A nanobody against 6-carboxy-5,6,7,8-tetrahydropterin synthase

The nanobody covers a surface of 6-carboxy-5,6,7,8-tetrahydropterin synthase where several helices flank a short strand rich in leucine and valine. Aromatic, acidic and glutamine side chains line the helices. All structures and outcomes described here are computed predictions, not measurements.

Target sequence: MRFRSTKTYGHDIGLSCCFRQWRSTSHCKFLHGYALAVHLEFEADDLDARSWVMDFGSLKPVRRWLEQTFDHKTLVAADDPLLSQMQAMDELGLIQLVVLPRVSCEAFADHIFAWVSGWLADQSLSPRIQLAEVHVREHGANAAKALA

Starting nanobody: QVQLVESGGGSVQAGGSLRLSCAASGSTKLLITMGWFRQAPGKEREGVAALSKEIGLTYYANSVKGRFTVSLDNAKNTVYLQMNSLKPEDTALYYCAAASPSVVSRWRGSGWDYWGQGTQVTVSA

Backbone model:
Amino acid sequence: MRFRSTKTYGHDIGLSCCFRQWRSTSHCKFLHGYALAVHLEFEADDLDARSWVMDFGSLKPVRRWLEQTFDHKTLVAADDPLLSQMQAMDELGLIQLVVLPRVSCEAFADHIFAWVSGWLADQSLSPRIQLAEVHVREHGANAAKALA
Amino acid sequence: QVQLVESGGGSVQAGGSLRLSCAASGSTKLLITMGWFRQAPGKEREGVAALSKEIGLTYYANSVKGRFTVSLDNAKNTVYLQMNSLKPEDTALYYCAAASPSVVSRWRGSGWDYWGQGTQVTVSA
């Protein structure tokens, strides 16, 4: 028997960010913004003494990390040819810059998956509790998942 | 929890050098960015240098470029600030800081989760 517990950080929590895909030949090469939604699925083969996969109250550090990474941030790929200009805007206080290895809905899902999985290990919650899925949604039409 | 402990501050004449160290302990595996801030009397705290472990990117304030070097010893969870060609205006309390996000978005301390107690650097003419 396996159980999953889900945590959703909906569009309404305001992970309002902007980014671009600099390799695109379309309008995606311009900085554009979304209020991301993030859905996490946690899995265990058993329930604890309270009949839980996990205590949702323990997830405050995960929310804080999501906010620090995405909320009111401009996310830029480390190989973006305009990185120095983005850094200049950050120095002027125009943006709050976050530089990532890759920037896309899929890359965000992967990045979140890696961090949350590391956090579970750091809290000694894994291997009993495993992260099964991260689902990142840009808006109603477009989303991506990272799977275990 | 993460604890940051600075060392290596002191007094030096203008033109001299100092090396600051910041040892991180506790739950350090999730720290991605480490760096240095400073605060002179009567001034706001300002970013000096930072290093992202994930992408190897370093950042320096314009006032210290070419004179200061930030580096990291991952095995010791220790970040260093090598300060050369020191000037009286470098006199400040220097703080180590660390963050979980991949790269720090602002030099004024926004988005940094953990802070040391500071180490004083005094540069006399």

Numbering runs sequentially along each chain, not by an antibody scheme. At the outset, the binder's CDR1 lies against the target helix bearing Trp115 and Asp122, CDR2 near target Val99 and Pro101, and CDR3 across target Gln68, Glu91 and Leu97. Every mutation is in the binder, and each round is compared with the reference, the best design so far.

Round 1. With methionine in place of Ser105 and glutamine in place of Asp113, both in CDR3, the binder's hold is predicted to loosen. In the reference, Ser105 rests against target Leu97 and Asp113 hydrogen bonds to target Gln68. The variant cannot be placed reliably on the target, so its contacts are unknown and neither mutation can be singled out. The starting design remains the reference.

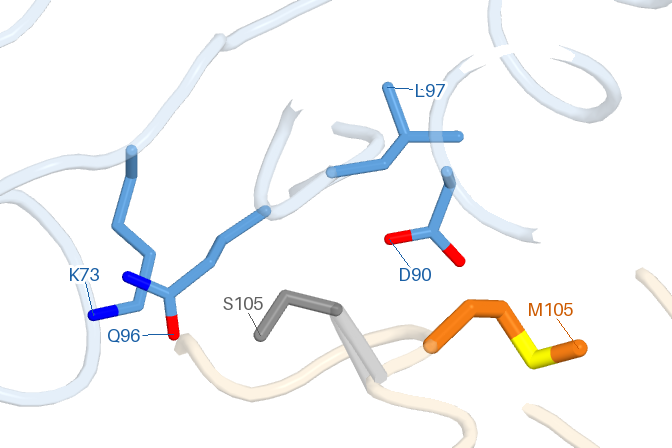
Methionine in place of Ser105, laid onto the earlier pose near target Lys73, Asp90, Gln96 and Leu97, with the old side chain gray, the new one orange and target residues blue. The close-ups each come from a single predicted structure, whose polar contacts are dashed; the text goes by what most predictions agree on, which may be fewer bonds.

Round 2. For valine in place of Pro101, in CDR3, predicted affinity goes up. Proline lies against target Gln68, while valine reaches both Gln68 and Thr69. The backbone of binder Ser100 gains a hydrogen bond to target Trp65, although Ser105 and Arg106 lose their packing against target Leu97 and Gln96. Removing the proline ring may let the loop settle against this helix. The variant becomes the reference.

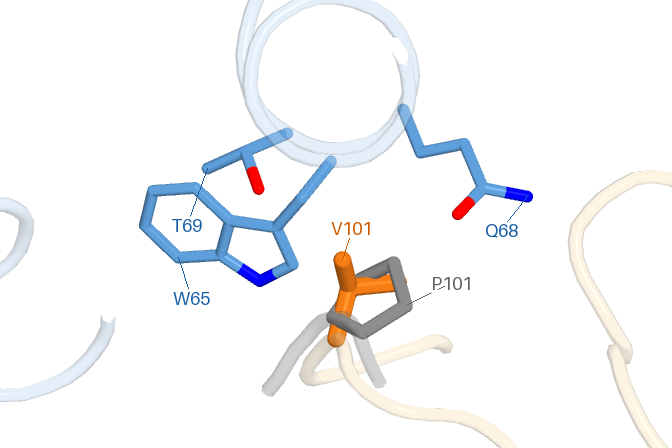
Valine in place of Pro101, with target Trp65, Gln68 and Thr69.

Round 3. Taken together, asparagine in place of Ser27 (CDR1) and isoleucine in place of Leu57 (CDR2) appear to disfavor binding in the model. Asparagine keeps serine's hydrogen bond to target Asp122 and adds packing there. Isoleucine settles against target Ala78, whereas leucine only grazes Leu83, Gln87 and Val99. These contacts do not explain the decline, and both mutations are dropped.

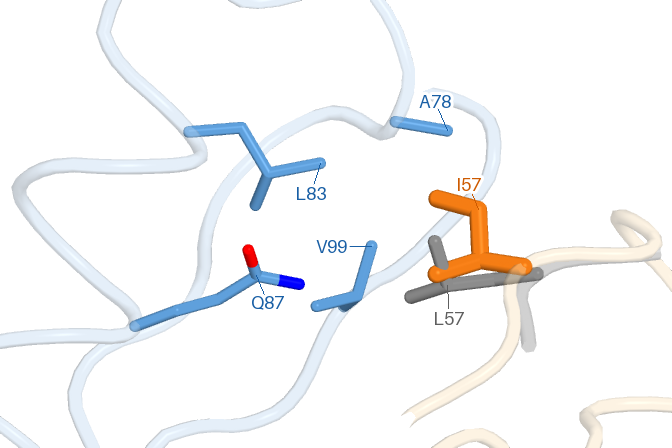
Isoleucine in place of Leu57, with target Ala78, Leu83, Gln87 and Val99.

Round 4. The variant with glutamine in place of Arg106, in CDR3, is predicted to bind about as strongly as the reference. Arginine only brushes target Asp90. Glutamine hydrogen bonds to it through the backbone, and binder Leu57 now meets target Leu83. The positive charge seems to contribute little here, but nothing is gained overall, and arginine stays.

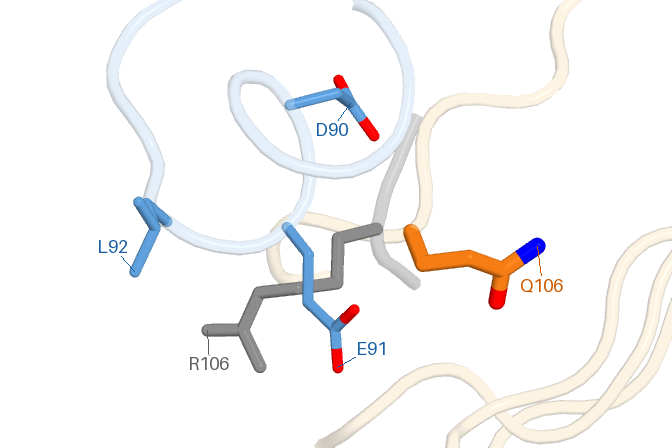
Glutamine in place of Arg106, with target Asp90, Glu91 and Leu92.

Round 5. Arginine in place of Tyr59, in CDR2, is a probable wash for predicted binding. Tyrosine's hydrogen bond to target Glu91 becomes a salt bridge. Pairing charges also means stripping water from them, which may cancel the added attraction. The reference keeps tyrosine.

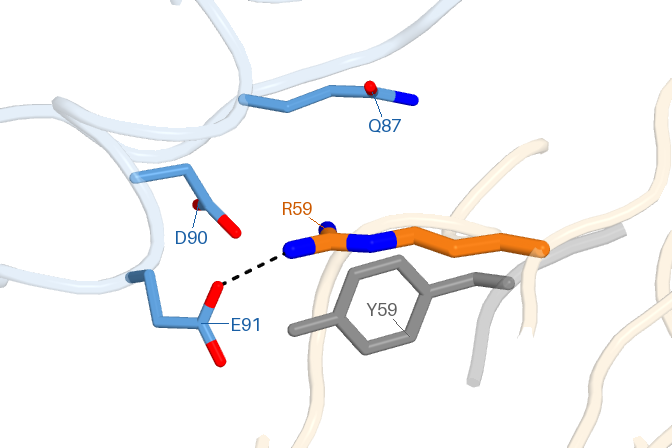
Arginine in place of Tyr59, with target Gln87, Asp90 and Glu91.

Round 6. Given valine in place of Ile55 (CDR2) and methionine in place of Arg106, the binder's grip is expected to stay about the same. Valine retains isoleucine's contacts with target Ala78, Val99 and Pro101 and adds Leu100. Methionine, like glutamine earlier, bonds to target Asp90 through its backbone. Binder Ser102, Trp107 and Ser110 gain contacts with target Val99, Gly93 and Gln96, respectively, to no net benefit. Neither mutation is kept.

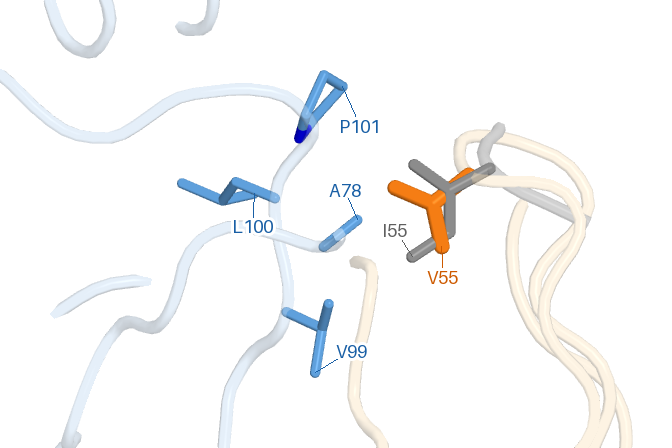
Valine in place of Ile55, with target Ala78, Val99, Leu100 and Pro101.

Round 7. With lysine in place of Ser27 and methionine in place of Ser102 (CDR3), computed affinity goes down. Lysine lies against target Asp122 but loses serine's hydrogen bond. Methionine trades a hydrogen bond to the backbone of target Val99 for packing against Val99 and Leu100. Binder Glu54 also loses target Pro101 and His111, and Ile55 loses target Ala78. Either mutation could be responsible, and both are discarded.

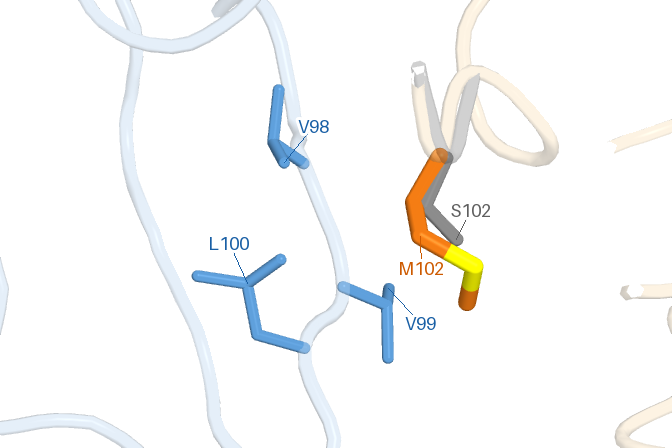
Methionine in place of Ser102, with target Val98, Val99 and Leu100.

Round 8. On its own, isoleucine in place of Ser102 appears to weaken modelled binding. The hydrogen bond to the backbone of target Val99 disappears, and isoleucine makes only glancing contact with Val99 and Leu100. Binder Glu54 again loses its bond to target His111. The strand's exposed backbone probably suits a small hydroxyl better than a bulky hydrocarbon. Serine stays.

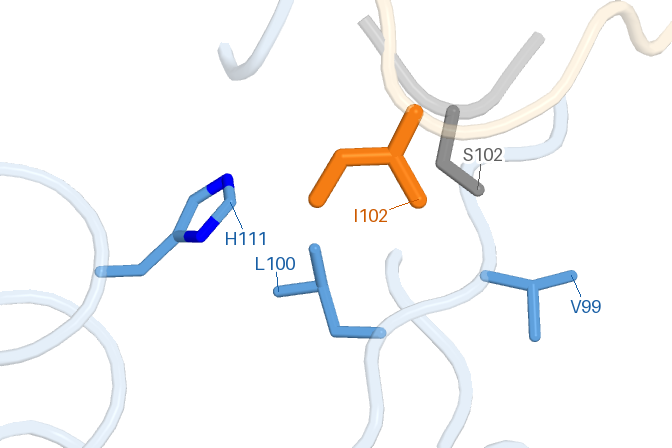
Isoleucine in place of Ser102, with target Val99, Leu100 and His111.

Round 9. The variant with tyrosine in place of Val104, in CDR3, seems in the prediction to bind about as well as the reference. Valine just skims target Val99, and the larger ring lies against it. That extra contact apparently adds little, and the reference is unchanged.

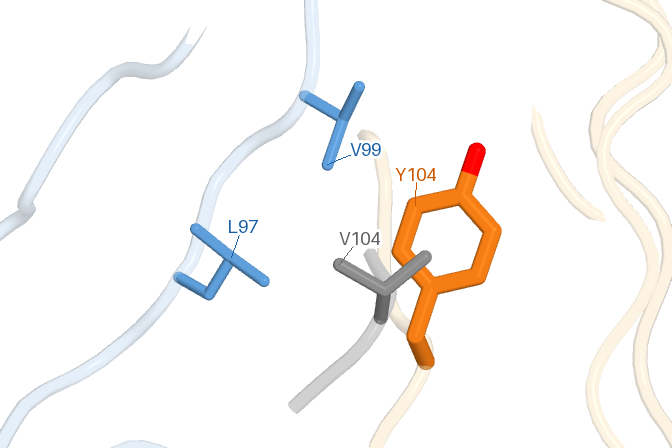
Tyrosine in place of Val104, with target Leu97 and Val99.

Round 10. Threonine in place of Ile55, with proline in place of Ser100 (CDR3), is a probable improvement in computed binding. Threonine keeps target Ala78, Val99 and Pro101 and adds Leu100, as valine did. Proline preserves the backbone hydrogen bond to target Trp65 and also packs against it, perhaps stiffening the loop. Binder Leu57 gains target Ala78, while Glu54 loses its bond to target His111. The two mutations share the credit and both enter the reference.

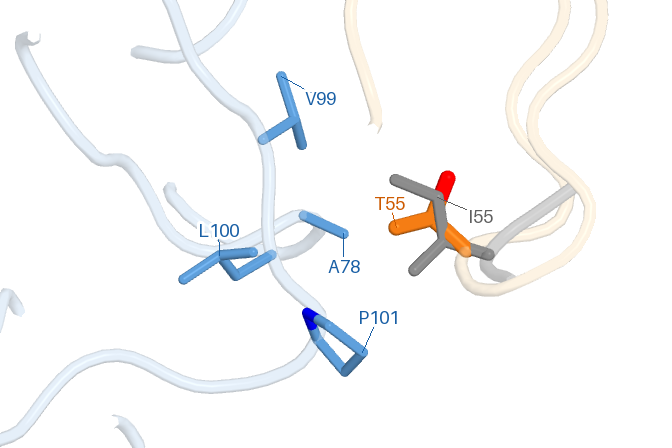
Threonine in place of Ile55, with target Ala78, Val99, Leu100 and Pro101.

Round 11. With isoleucine in place of Pro100, the binder's hold is expected to slacken. Both residues pack against target Trp65 and hydrogen bond to it through the backbone, and binder Trp107 even gains a bond and packing with target Glu91. The contacts do not account for the loss, which may instead reflect proline's restraint on the backbone. Proline is retained.

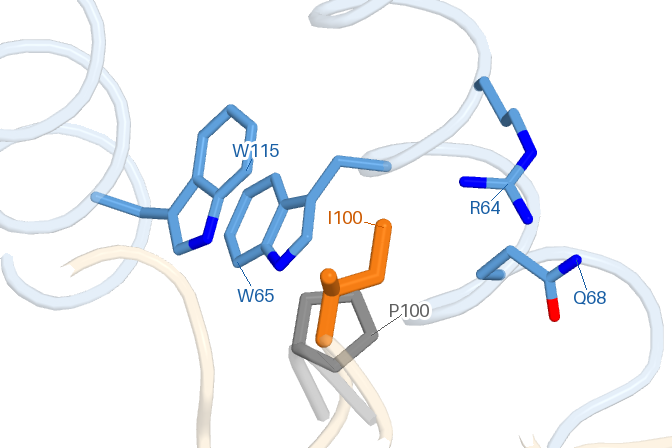
Isoleucine in place of Pro100, with target Arg64, Trp65, Gln68 and Trp115.

Round 12. For leucine in place of Glu54, in CDR2, predicted affinity rises. Both side chains lie against target Pro101, and the backbone of binder Leu30 gains a hydrogen bond to target Trp115. Glutamate no longer bonds to target His111 in the reference, so leucine plausibly suits this nonpolar spot better than an unpaired charge. The variant becomes the reference.

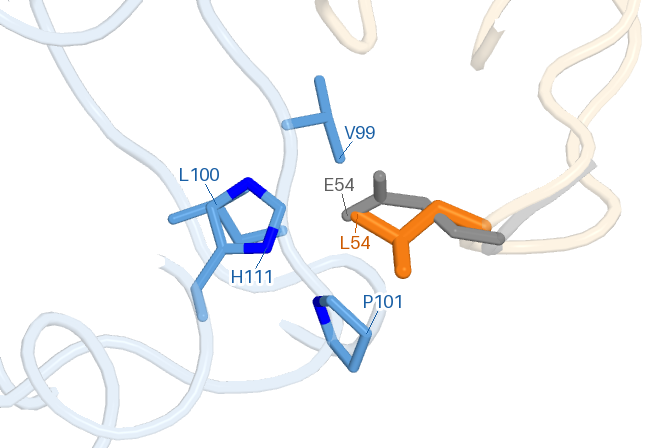
Leucine in place of Glu54, with target Val99, Leu100, Pro101 and His111.

Round 13. As a pair, leucine in place of Val104 and aspartate in place of Gly111, both in CDR3, appear to favor binding in the model. Valine by now rests on target Val99, yet leucine has no lasting target contact. Glycine grazes target Gln68, and aspartate grazes Gln96. Binder Tyr59, Ser102 and Ser105 gain packing against target Glu91, Val99 and Asp90, respectively, though Ser102 loses a backbone-to-backbone bond with Val99. The benefit may come indirectly from a reshaped loop. Both mutations are carried forward.

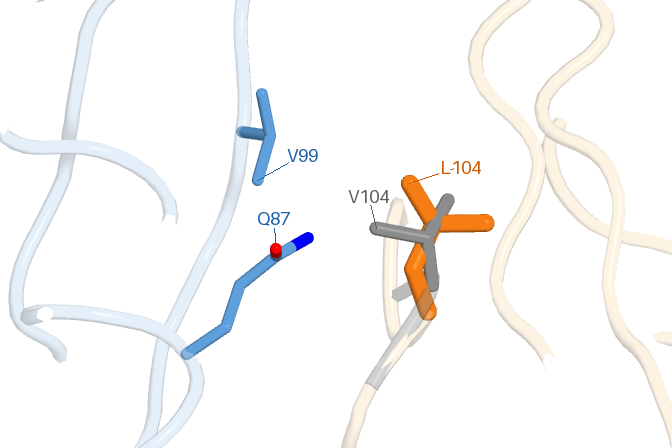
Leucine in place of Val104, with target Gln87 and Val99.

Round 14. The variant with serine in place of Arg106 is predicted to bind about as tightly as the reference. Arginine now forms a salt bridge with target Asp90, packs against Asp90 and Gln96, and bonds to the backbone of Leu97. Serine keeps only the bond from its own backbone to Asp90. However, binder Arg108 gives up its bond to target Gln96 and takes over the salt bridge, and Ser102 regains its backbone pairing with target Val99, which may compensate. Arg106 stays.

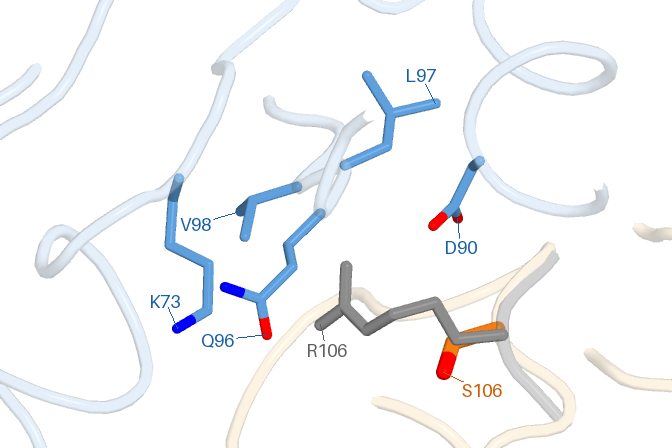
Serine in place of Arg106, with target Lys73, Asp90, Gln96, Leu97 and Val98.

Round 15. Alanine in place of Ser102, with phenylalanine in place of Trp107 (CDR3), probably impairs predicted binding. Alanine still packs against target Val99 and pairs with it backbone to backbone, but lacks serine's hydroxyl. Tryptophan brushes target Glu91, whereas phenylalanine finds no stable contact. Binder Tyr59 loses its packing against Glu91, while Arg108 gains a salt bridge with target Asp90 and packing against Gln96. The cause cannot be pinned on either mutation, and neither is kept.

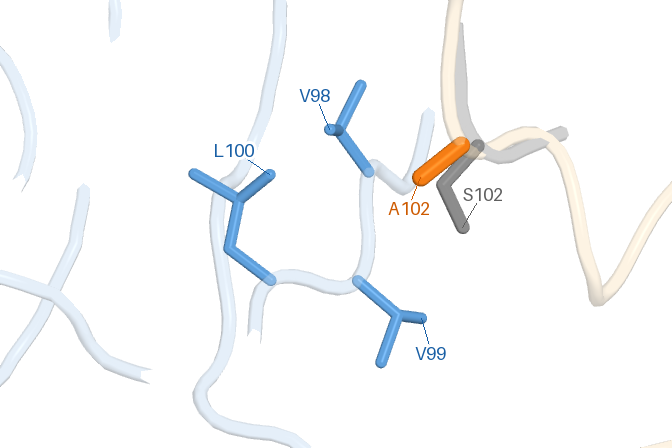
Alanine in place of Ser102, with target Val98, Val99 and Leu100.

The best design is the reference from round 13, carrying Leu54, Thr55, Pro100, Val101, Leu104 and Asp111. It is predicted to bind far better than the starting nanobody, with a confidently modelled interface.

Final nanobody: QVQLVESGGGSVQAGGSLRLSCAASGSTKLLITMGWFRQAPGKEREGVAALSKLTGLTYYANSVKGRFTVSLDNAKNTVYLQMNSLKPEDTALYYCAAAPVSVLSRWRGSDWDYWGQGTQVTVSA

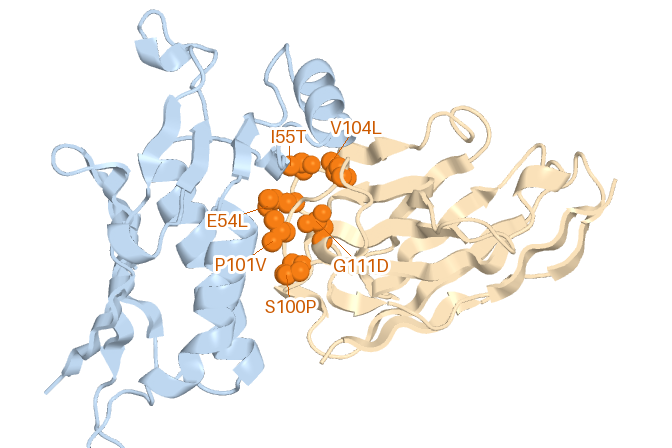
The final complex, with the target pale blue, the binder pale orange and the side chains that differ from the start as orange spheres.

The predictions favor a binder that covers the target's nonpolar patches with compact side chains. Binder Leu54 and Thr55 lie over target Leu100 and Pro101, with Thr55 also reaching Ala78 and Val99. Binder Pro100 and Val101 fit against target Trp65, Gln68 and Thr69, and Leu30 stays against target Trp115 and Trp119.

Polar partners complete the modelled interface: binder Ser102 for the backbone of target Val99, Ser27 for target Asp122, Tyr59 for target Glu91 and Asp113 for target Gln68. Binder Arg106 pairs with target Asp90, though that position tolerates quite different side chains.

The predictions argue against glutamate at binder position 54, isoleucine at 100 and proline at 101. They also discourage replacing Ser102 with a nonpolar residue, although only isoleucine is tested there alone. An added salt bridge or a larger contact does not by itself improve predicted binding to this surface.